# Side-chain swaps in a nanobody against a rubrerythrin domain

The target is a bacterial protein containing a rubrerythrin diiron-binding domain. The site lies on its helices and mixes charged residues with leucines and phenylalanines.

Target sequence: MSEEGMVALLKDALQLEIEGWLFYRDATGTLPEGAVRDVFVYLTEQEEKHRQYINKELDHVQAGSMLDITGLGALKETTHDEVLVDAVRSAKDLSQHEASAIHTGMLLERNSWEFYHTAAQKATQPDEASLYRQLEEWEKLHLHLLEKAYDLLKERIWAENRFAPF

Starting nanobody: EVQLVESGGGLVQAGGSLRLSCAASGSLEGSFNMRWYRQAPGKQRELVASIIIGVATVYVDSVKGRFTISRDNAENTLYLQMNSLKPEDTAVYYCWDQRRDGGISNYWGQGTQVTVSS

Predicted starting complex, target first:
Amino acid sequence: MSEEGMVALLKDALQLEIEGWLFYRDATGTLPEGAVRDVFVYLTEQEEKHRQYINKELDHVQAGSMLDITGLGALKETTHDEVLVDAVRSAKDLSQHEASAIHTGMLLERNSWEFYHTAAQKATQPDEASLYRQLEEWEKLHLHLLEKAYDLLKERIWAENRFAPF
Amino acid sequence: EVQLVESGGGLVQAGGSLRLSCAASGSLEGSFNMRWYRQAPGKQRELVASIIIGVATVYVDSVKGRFTISRDNAENTLYLQMNSLKPEDTAVYYCWDQRRDGGISNYWGQGTQVTVSS
Repeated sequence: MSEEGMVALLKDALQLEIEGWLFYRDATGTLPEGAVRDVFVYLTEQEEKHRQYINKELDHVQAGSMLDITGLGALKETTHDEVLVDAVRSAKDLSQHEASAIHTGMLLERNSWEFYHTAAQKATQPDEASLYRQLEEWEKLHLHLLEKAYDLLKERIWAENRFAPF
Repeated sequence: EVQLVESGGGLVQAGGSLRLSCAASGSLEGSFNMRWYRQAPGKQRELVASIIIGVATVYVDSVKGRFTISRDNAENTLYLQMNSLKPEDTAVYYCWDQRRDGGISNYWGQGTQVTVSS
């Protein structure tokens, strides 16, 4: 029963990571070269790492093994947000397209964060709960990065056009 | 709880088009993320397309450019427009709906068969 619940949560997590990865990757293709696209390239890479790790854990559990989170440290995200945010702050010719893409990404990251928060509460095994809490923290970092970038873009677009932010 | 009923499947020649519908028994206002999945004989169910947060659409590579996911809140219906169909698209197509109602609830439709003949 708890193994069936764990597999179900891991499957839900995998699909969430696939959707995030697809969104950031595809959005990168429509964004102009610049700091915002660099943020999306970074997030694409992070979502791909999460997807690969969860898929590996799902395969492991479905083969009858215990969840093994010893490799989780290799996925550690550092505070790259300062460098990326500084690039956005210094960027020129920013647009509503870029702001709209970031806003959508913020909503996706909030959804992912809330999923992992709930999954950690539902988890019945210590390693399972630790996995979801770590993923929750990483999605919070992604949300924080996007929020900082959005605030900078919103204010600059508003100042340049003398209209309310979107 | 919500019931999902798919329709619009059938037999079509390669290169043809079909539009799948998924009628929800309740308002889509409660829905956050909706998806189309498909399952070919002997294969696992796979994601086809999602409409996330009501606005963001994503597609797996094998259908990108050929399929379009959309939803109509007034009709409480999710759609999948499938163009340039290939025999590889033959599968049972399933609608999926995730709702926020004090927690997270997932609902599945019963599926509709799509068969693409060469």

Every structure and binding effect here is computed, and none is measured. Residues are numbered sequentially along each chain, without an antibody numbering scheme. Swapped residues always belong to the binder, and the residues they touch belong to the target.

1. The first mutant has lysine in place of Ile52 and tyrosine in place of Ala56, both in CDR2. Ile52 rests against Glu19 and Leu108, and Ala56 against Phe23. With these swaps, the predicted verdict is severe impairment relative to the start. No reliable pose emerges. A charge beside Leu108 or a bulky ring beside Phe23 may be responsible.

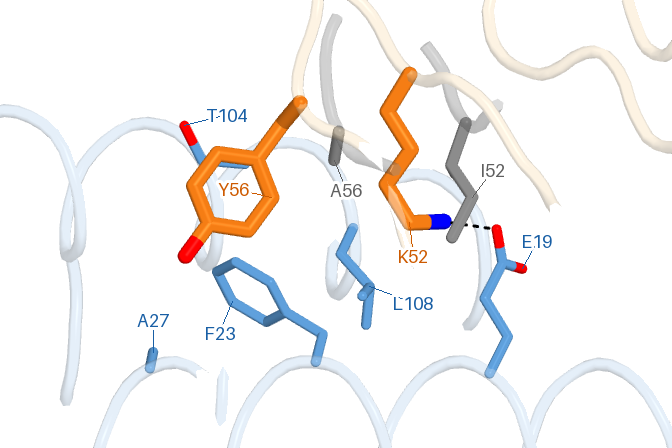
Lysine at 52 and tyrosine at 56 near target Glu19, Phe23 and Leu108, with old side chains gray, new ones orange and target residues blue. Each close-up shows one of several predicted models, with close polar atoms joined by dashes; the text counts only contacts that most of the models share.

2. Leucine goes in place of both Ile52 and Ile104, a CDR3 residue with no lasting target contact. As a result, predicted affinity rises sharply, making this the best design so far. Leu52 keeps Glu19 and Leu108 and adds Phe23, while Leu104 still finds no steady partner. Leucine's different branching may fit this greasy patch better, though neither swap is tested alone.

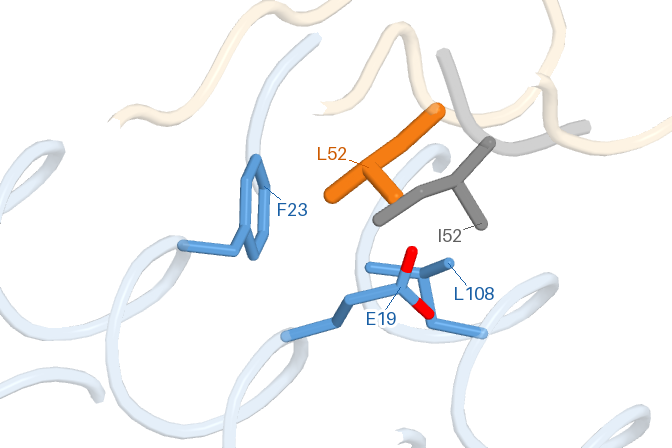
Leucine at 52 with target Glu19, Phe23 and Leu108.

3. Next comes tyrosine in place of both Phe32 and Leu52, with methionine in place of Ile53. Phe32, in CDR1, touches Asn111, while Ile53 lies on Thr104, Leu107 and Leu108 beside Leu52's patch. Carrying these swaps, the modelled complex appears far less stable than the best design so far. Its pose is uncertain, perhaps because of crowding.

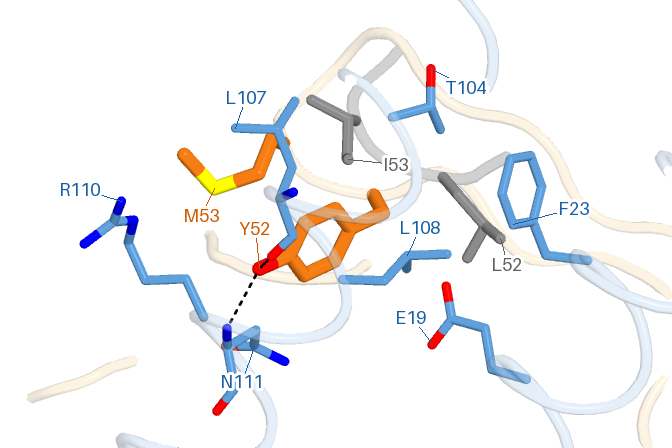
Tyrosine at 52 and methionine at 53 near target Phe23, Leu107 and Leu108.

4. This mutant has isoleucine in place of Phe32, histidine in place of Ile53 and methionine in place of Ala56, changing the contacts with Asn111, the leucine patch and Phe23. If we introduce them, we see looser predicted binding. Met56 adds Thr104, but Ile32 only grazes Asn111 and His53 keeps just Leu107. The lost packing probably outweighs the gain.

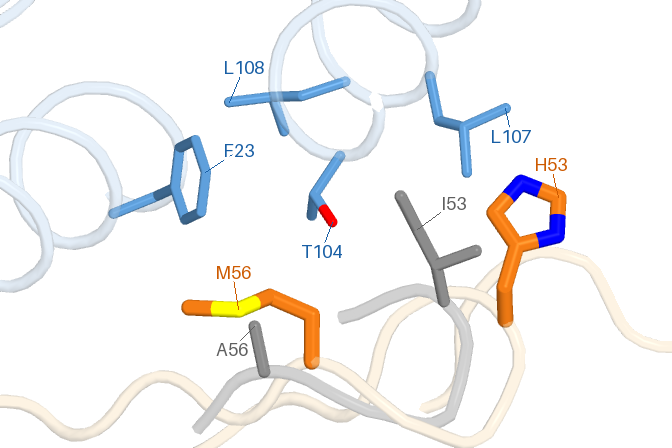
Histidine at 53 and methionine at 56 with target Phe23, Thr104 and Leu107.

5. Arginine goes in place of Asn33, which only brushes Glu19, Leu108 and Asn111, and isoleucine in place of Ala56, on Phe23. Against the best design so far, the prediction is stronger, and both swaps are kept. The pose shifts. Arg33 packs against Leu16, forms a salt bridge with Glu19 and hydrogen-bonds to Asn111, while Ile56 spans Phe23, Thr104, Leu107 and Leu108. Charge pairing and greater nonpolar coverage plausibly both help.

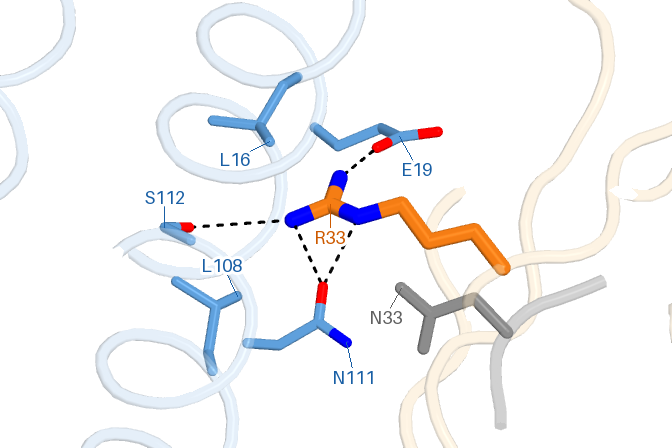
Arginine at 33 with target Leu16, Glu19 and Asn111.

6. Valine goes in place of Phe32, which now lies against Asn111, Glu114 and Phe115, and leucine in place of the salt-bridging Arg33. In this mutant, the binder's predicted hold is much weaker. The pose moves, and both new residues scarcely reach the target. Leucine cannot pair with Glu19, a likely part of the cost.

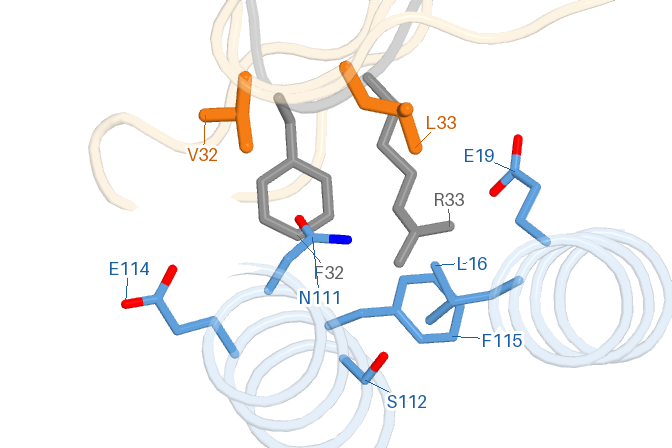
Valine at 32 and leucine at 33 near target Glu19, Asn111 and Phe115.

7. We try tyrosine in place of Phe32, lysine in place of Arg33 and serine in place of Gly103. The first two meet at Asn111, and the glycine's backbone hydrogen-bonds to Lys122. The predicted verdict is major impairment. The binder docks differently, with Tyr32 on Asp38, Val83 and Ala87 and Lys33 pairing with target Glu33 and Asp38. Positive charge at 33 may not be enough to hold the original site.

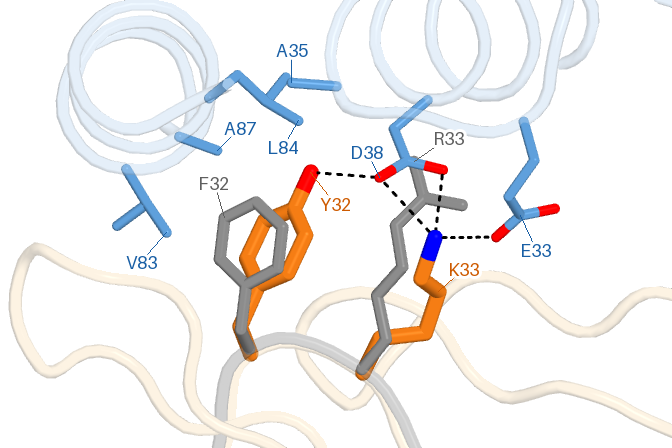
Tyrosine at 32 and lysine at 33, overlaid with the old binder, near target Glu33, Asp38 and Val83.

8. Here tyrosine is in place of Arg35, glycine in place of Leu52 and lysine in place of Gly102. Arg35 forms salt bridges with Asp12 and Glu19, whereas Leu52 now only skims Glu19 and Asn111, and Gly102 skims Thr118. As a result of the swaps, much predicted affinity is lost. No dependable pose remains, and removing a charge that serves two acids is one plausible cause.

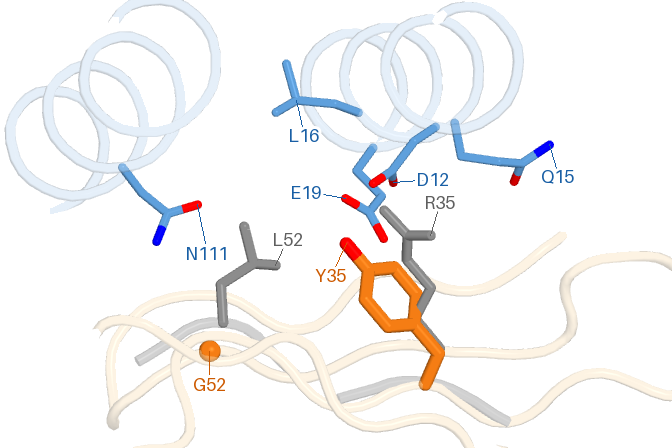
Tyrosine at 35 and glycine at 52, laid onto the earlier pose near target Asp12, Glu19 and Asn111.

9. Tyrosine in place of Phe32 returns, with histidine in place of Leu104. Phe32 covers Asn111, Glu114 and Phe115, and Leu104 now packs against Phe115, Thr118, Ala119 and Lys122. Carrying this pair, the modelled complex appears far less stable. Tyr32 hardly touches the target, and His104 retains only Phe115 and Ala119. More polar rings may sit poorly around Phe115.

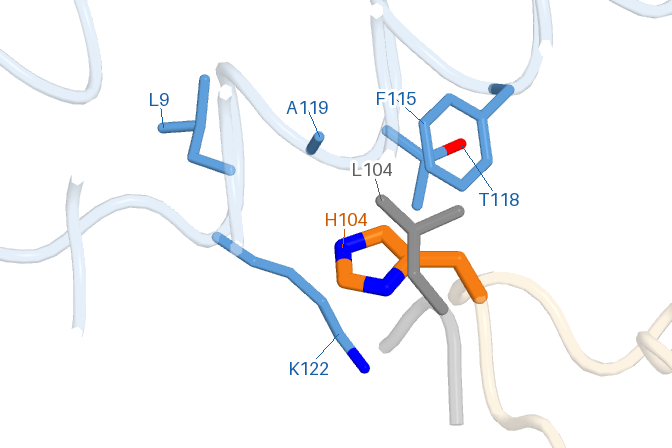
Histidine at 104 with target Phe115, Thr118 and Ala119.

10. Tryptophan goes in place of Leu52, lightly touching Glu19 and Asn111, and valine in place of Leu104, on the Phe115 patch. If we introduce both, we see much looser predicted binding. No trustworthy pose is found. Tryptophan may be too large for its spot, or valine too short.

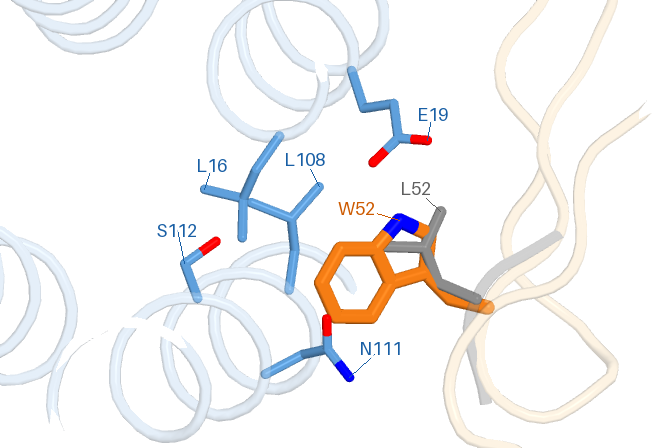
Tryptophan at 52, laid onto the earlier pose near target Glu19, Leu108 and Asn111.

11. Threonine goes in place of Ile53, which touches Leu107, and histidine in place of Gln98, which hydrogen-bonds to Asp12. This mutant versus the best design so far is predicted to be about equivalent, and is not kept. Thr53 merely brushes Asn111, and His98 packs against Phe115. The old contacts seem dispensable or offset by the new ones.

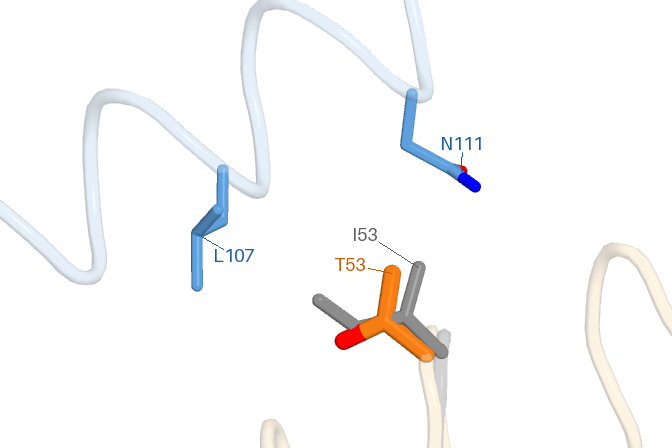
Threonine at 53 near target Leu107 and Asn111.

12. Asparagine goes in place of both Phe32 and Gly102, and leucine in place of Ile53. The old residues cover the Asn111 to Phe115 stretch, graze Thr118 and touch Leu107, respectively. In this mutant, the predicted hold is essentially unchanged, and the swaps are dropped. Asn32 hydrogen-bonds to Asn111, while the other two contribute little contact. That bond may compensate for losing the ring.

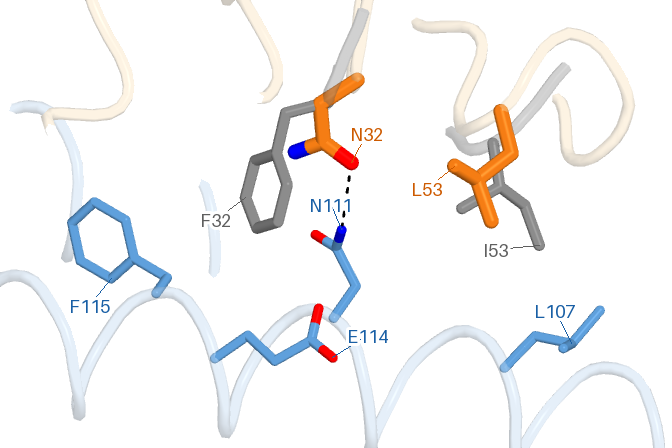
Asparagine at 32 and leucine at 53 near target Leu107, Asn111 and Phe115.

13. Lysine goes in place of Arg33, which engages Leu16, Glu19 and Asn111, and tyrosine in place of Leu52, which skims the last two. The predicted verdict is heavy impairment. With no credible pose, we can only suspect that lysine lacks arginine's reach and spread of hydrogen bonds, or that tyrosine crowds the site.

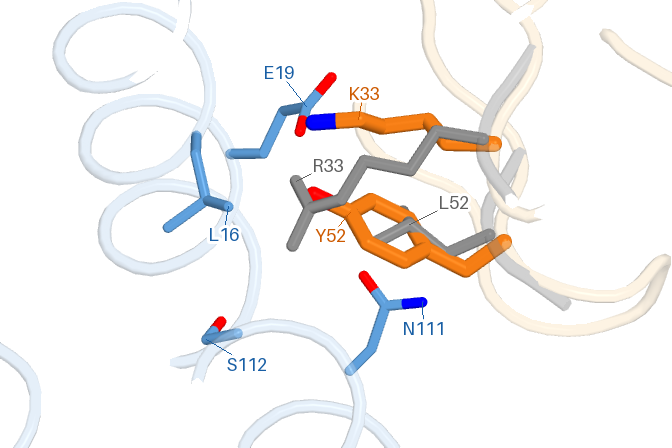
Lysine at 33 and tyrosine at 52, laid onto the earlier pose near target Leu16, Glu19 and Asn111.

14. This mutant has alanine in place of Ile53, proline in place of Thr57 and lysine in place of Gln98. Ile53 touches Leu107, Thr57 has no steady partner, and Gln98 hydrogen-bonds to Asp12. As a result of the swaps, predicted affinity is gained, giving a new best design so far. Lys98 takes over the Asp12 salt bridge from binder Arg35, Ala53 fits against Leu107 and Asn111, and Pro57 makes no lasting contact. Binder Leu52 regains Glu19 and Leu108. A closer fit and the new charge pair may share the credit.

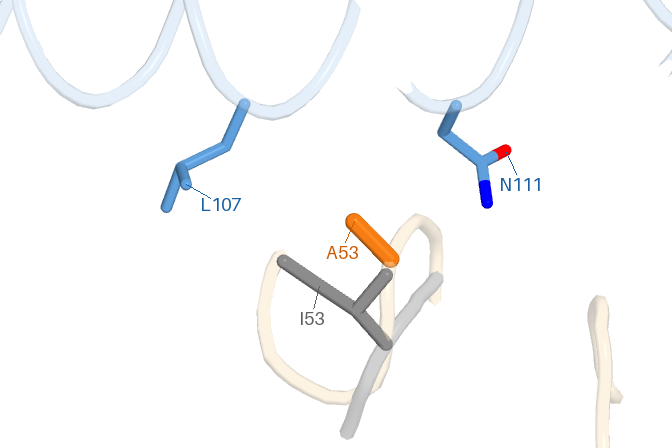
Alanine at 53 with target Leu107 and Asn111.

15. Proline goes in place of Phe32, on Asn111, Glu114 and Phe115, and glutamate in place of Leu104, on Phe115 and Thr118. Carrying them, the modelled complex appears less stable. Pro32 preserves only the backbone hydrogen bond to Asn111, and Glu104 just grazes Thr118 and Lys122. Both lose Phe115, which probably explains the decline.

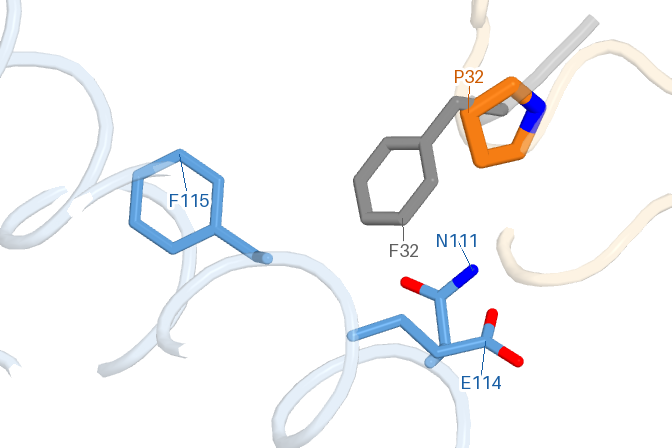
Proline at 32 near target Asn111, Glu114 and Phe115.

16. Leucine goes in place of Ile56, on Phe23, Thr104 and Leu108, and glutamine in place of Gly102, which brushes Lys122. If we introduce these, we see steady predicted binding, and the best design so far stays. Leu56 has the same partners and Gln102 has no stable one, suggesting that either isomer fills the patch.

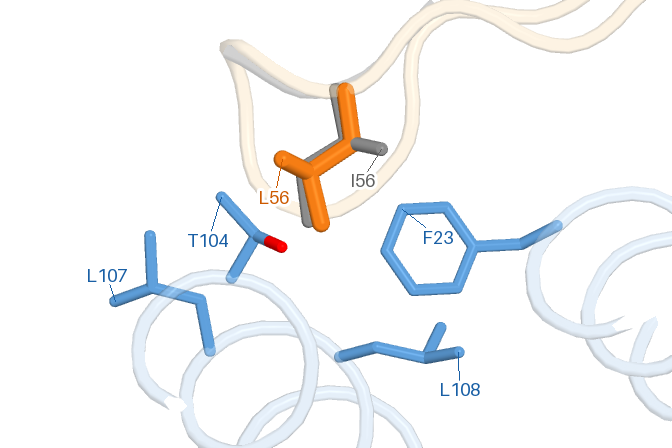
Leucine at 56 with target Phe23, Thr104 and Leu108.

17. Tyrosine goes in place of Ala53, against Leu107 and Asn111, and tryptophan in place of Val58, against Glu19, Leu22 and Phe23. Compared with the best design so far, the prediction is far weaker. The pose is unresolved, possibly because large rings cannot fit where small side chains already reach the helices.

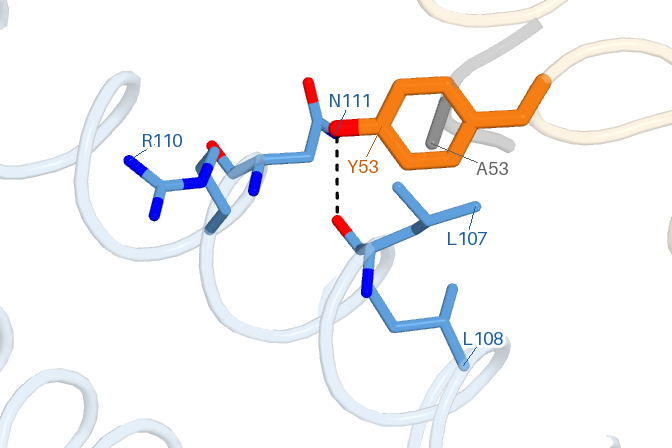
Tyrosine at 53 near target Leu107, Leu108 and Asn111.

18. Aspartate goes in place of Arg33, which contacts Leu16, Glu19, Asn111 and Ser112, and proline in place of Ile56, on the Phe23 patch. In this mutant, the predicted hold is much weaker, with no convincing pose. Aspartate would likely repel Glu19, and proline may distort CDR2.

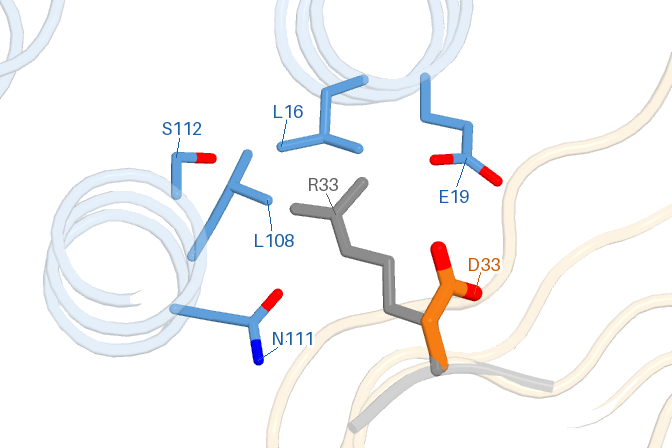
Aspartate at 33, laid onto the earlier pose near target Glu19, Asn111 and Ser112.

The best design overall is mutant 14, predicted to bind far better than the start and with a confidently modelled interface. It carries Arg33, Leu52, Ala53, Ile56, Pro57, Lys98 and Leu104.

Final nanobody: EVQLVESGGGLVQAGGSLRLSCAASGSLEGSFRMRWYRQAPGKQRELVASILAGVIPVYVDSVKGRFTISRDNAENTLYLQMNSLKPEDTAVYYCWDKRRDGGLSNYWGQGTQVTVSS

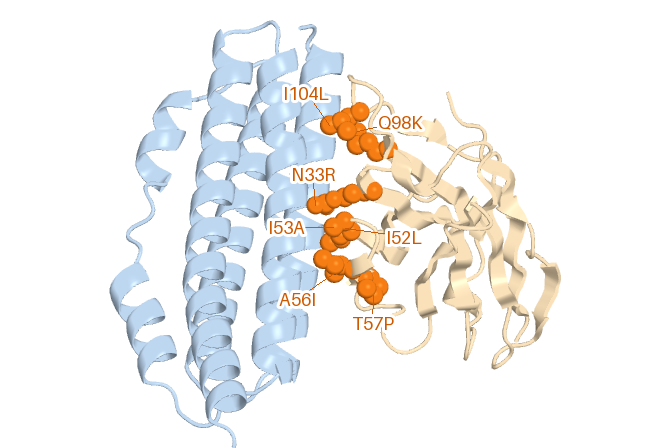
The final complex, with the target pale blue, the binder pale orange and side chains that differ from the start as orange spheres.

What does this target want? The predictions favor positive charges facing its acids: binder Arg33 and Arg35 at Glu19, Lys98 at Asp12, and Arg100 at Glu114. Binder Ser50 also hydrogen-bonds to Glu19, while framework Asp61 and Lys64 pair with target Arg25 and Asp26.

They also favor modest aliphatic side chains over the target's Leu22, Phe23, Leu107 and Leu108: leucine at binder position 52, alanine at 53, isoleucine or leucine at 56, and valine at 58. Around target Asn111 and Phe115, they favor binder Phe32 and Leu104, although asparagine at 32 is tolerated in one combination.

The predictions argue against replacing Arg33 or Arg35, against large rings at these CDR2 positions, against tyrosine at 32, and against polar or shorter side chains at 104. Because every mutant combines swaps, each preference for a single position remains an inference.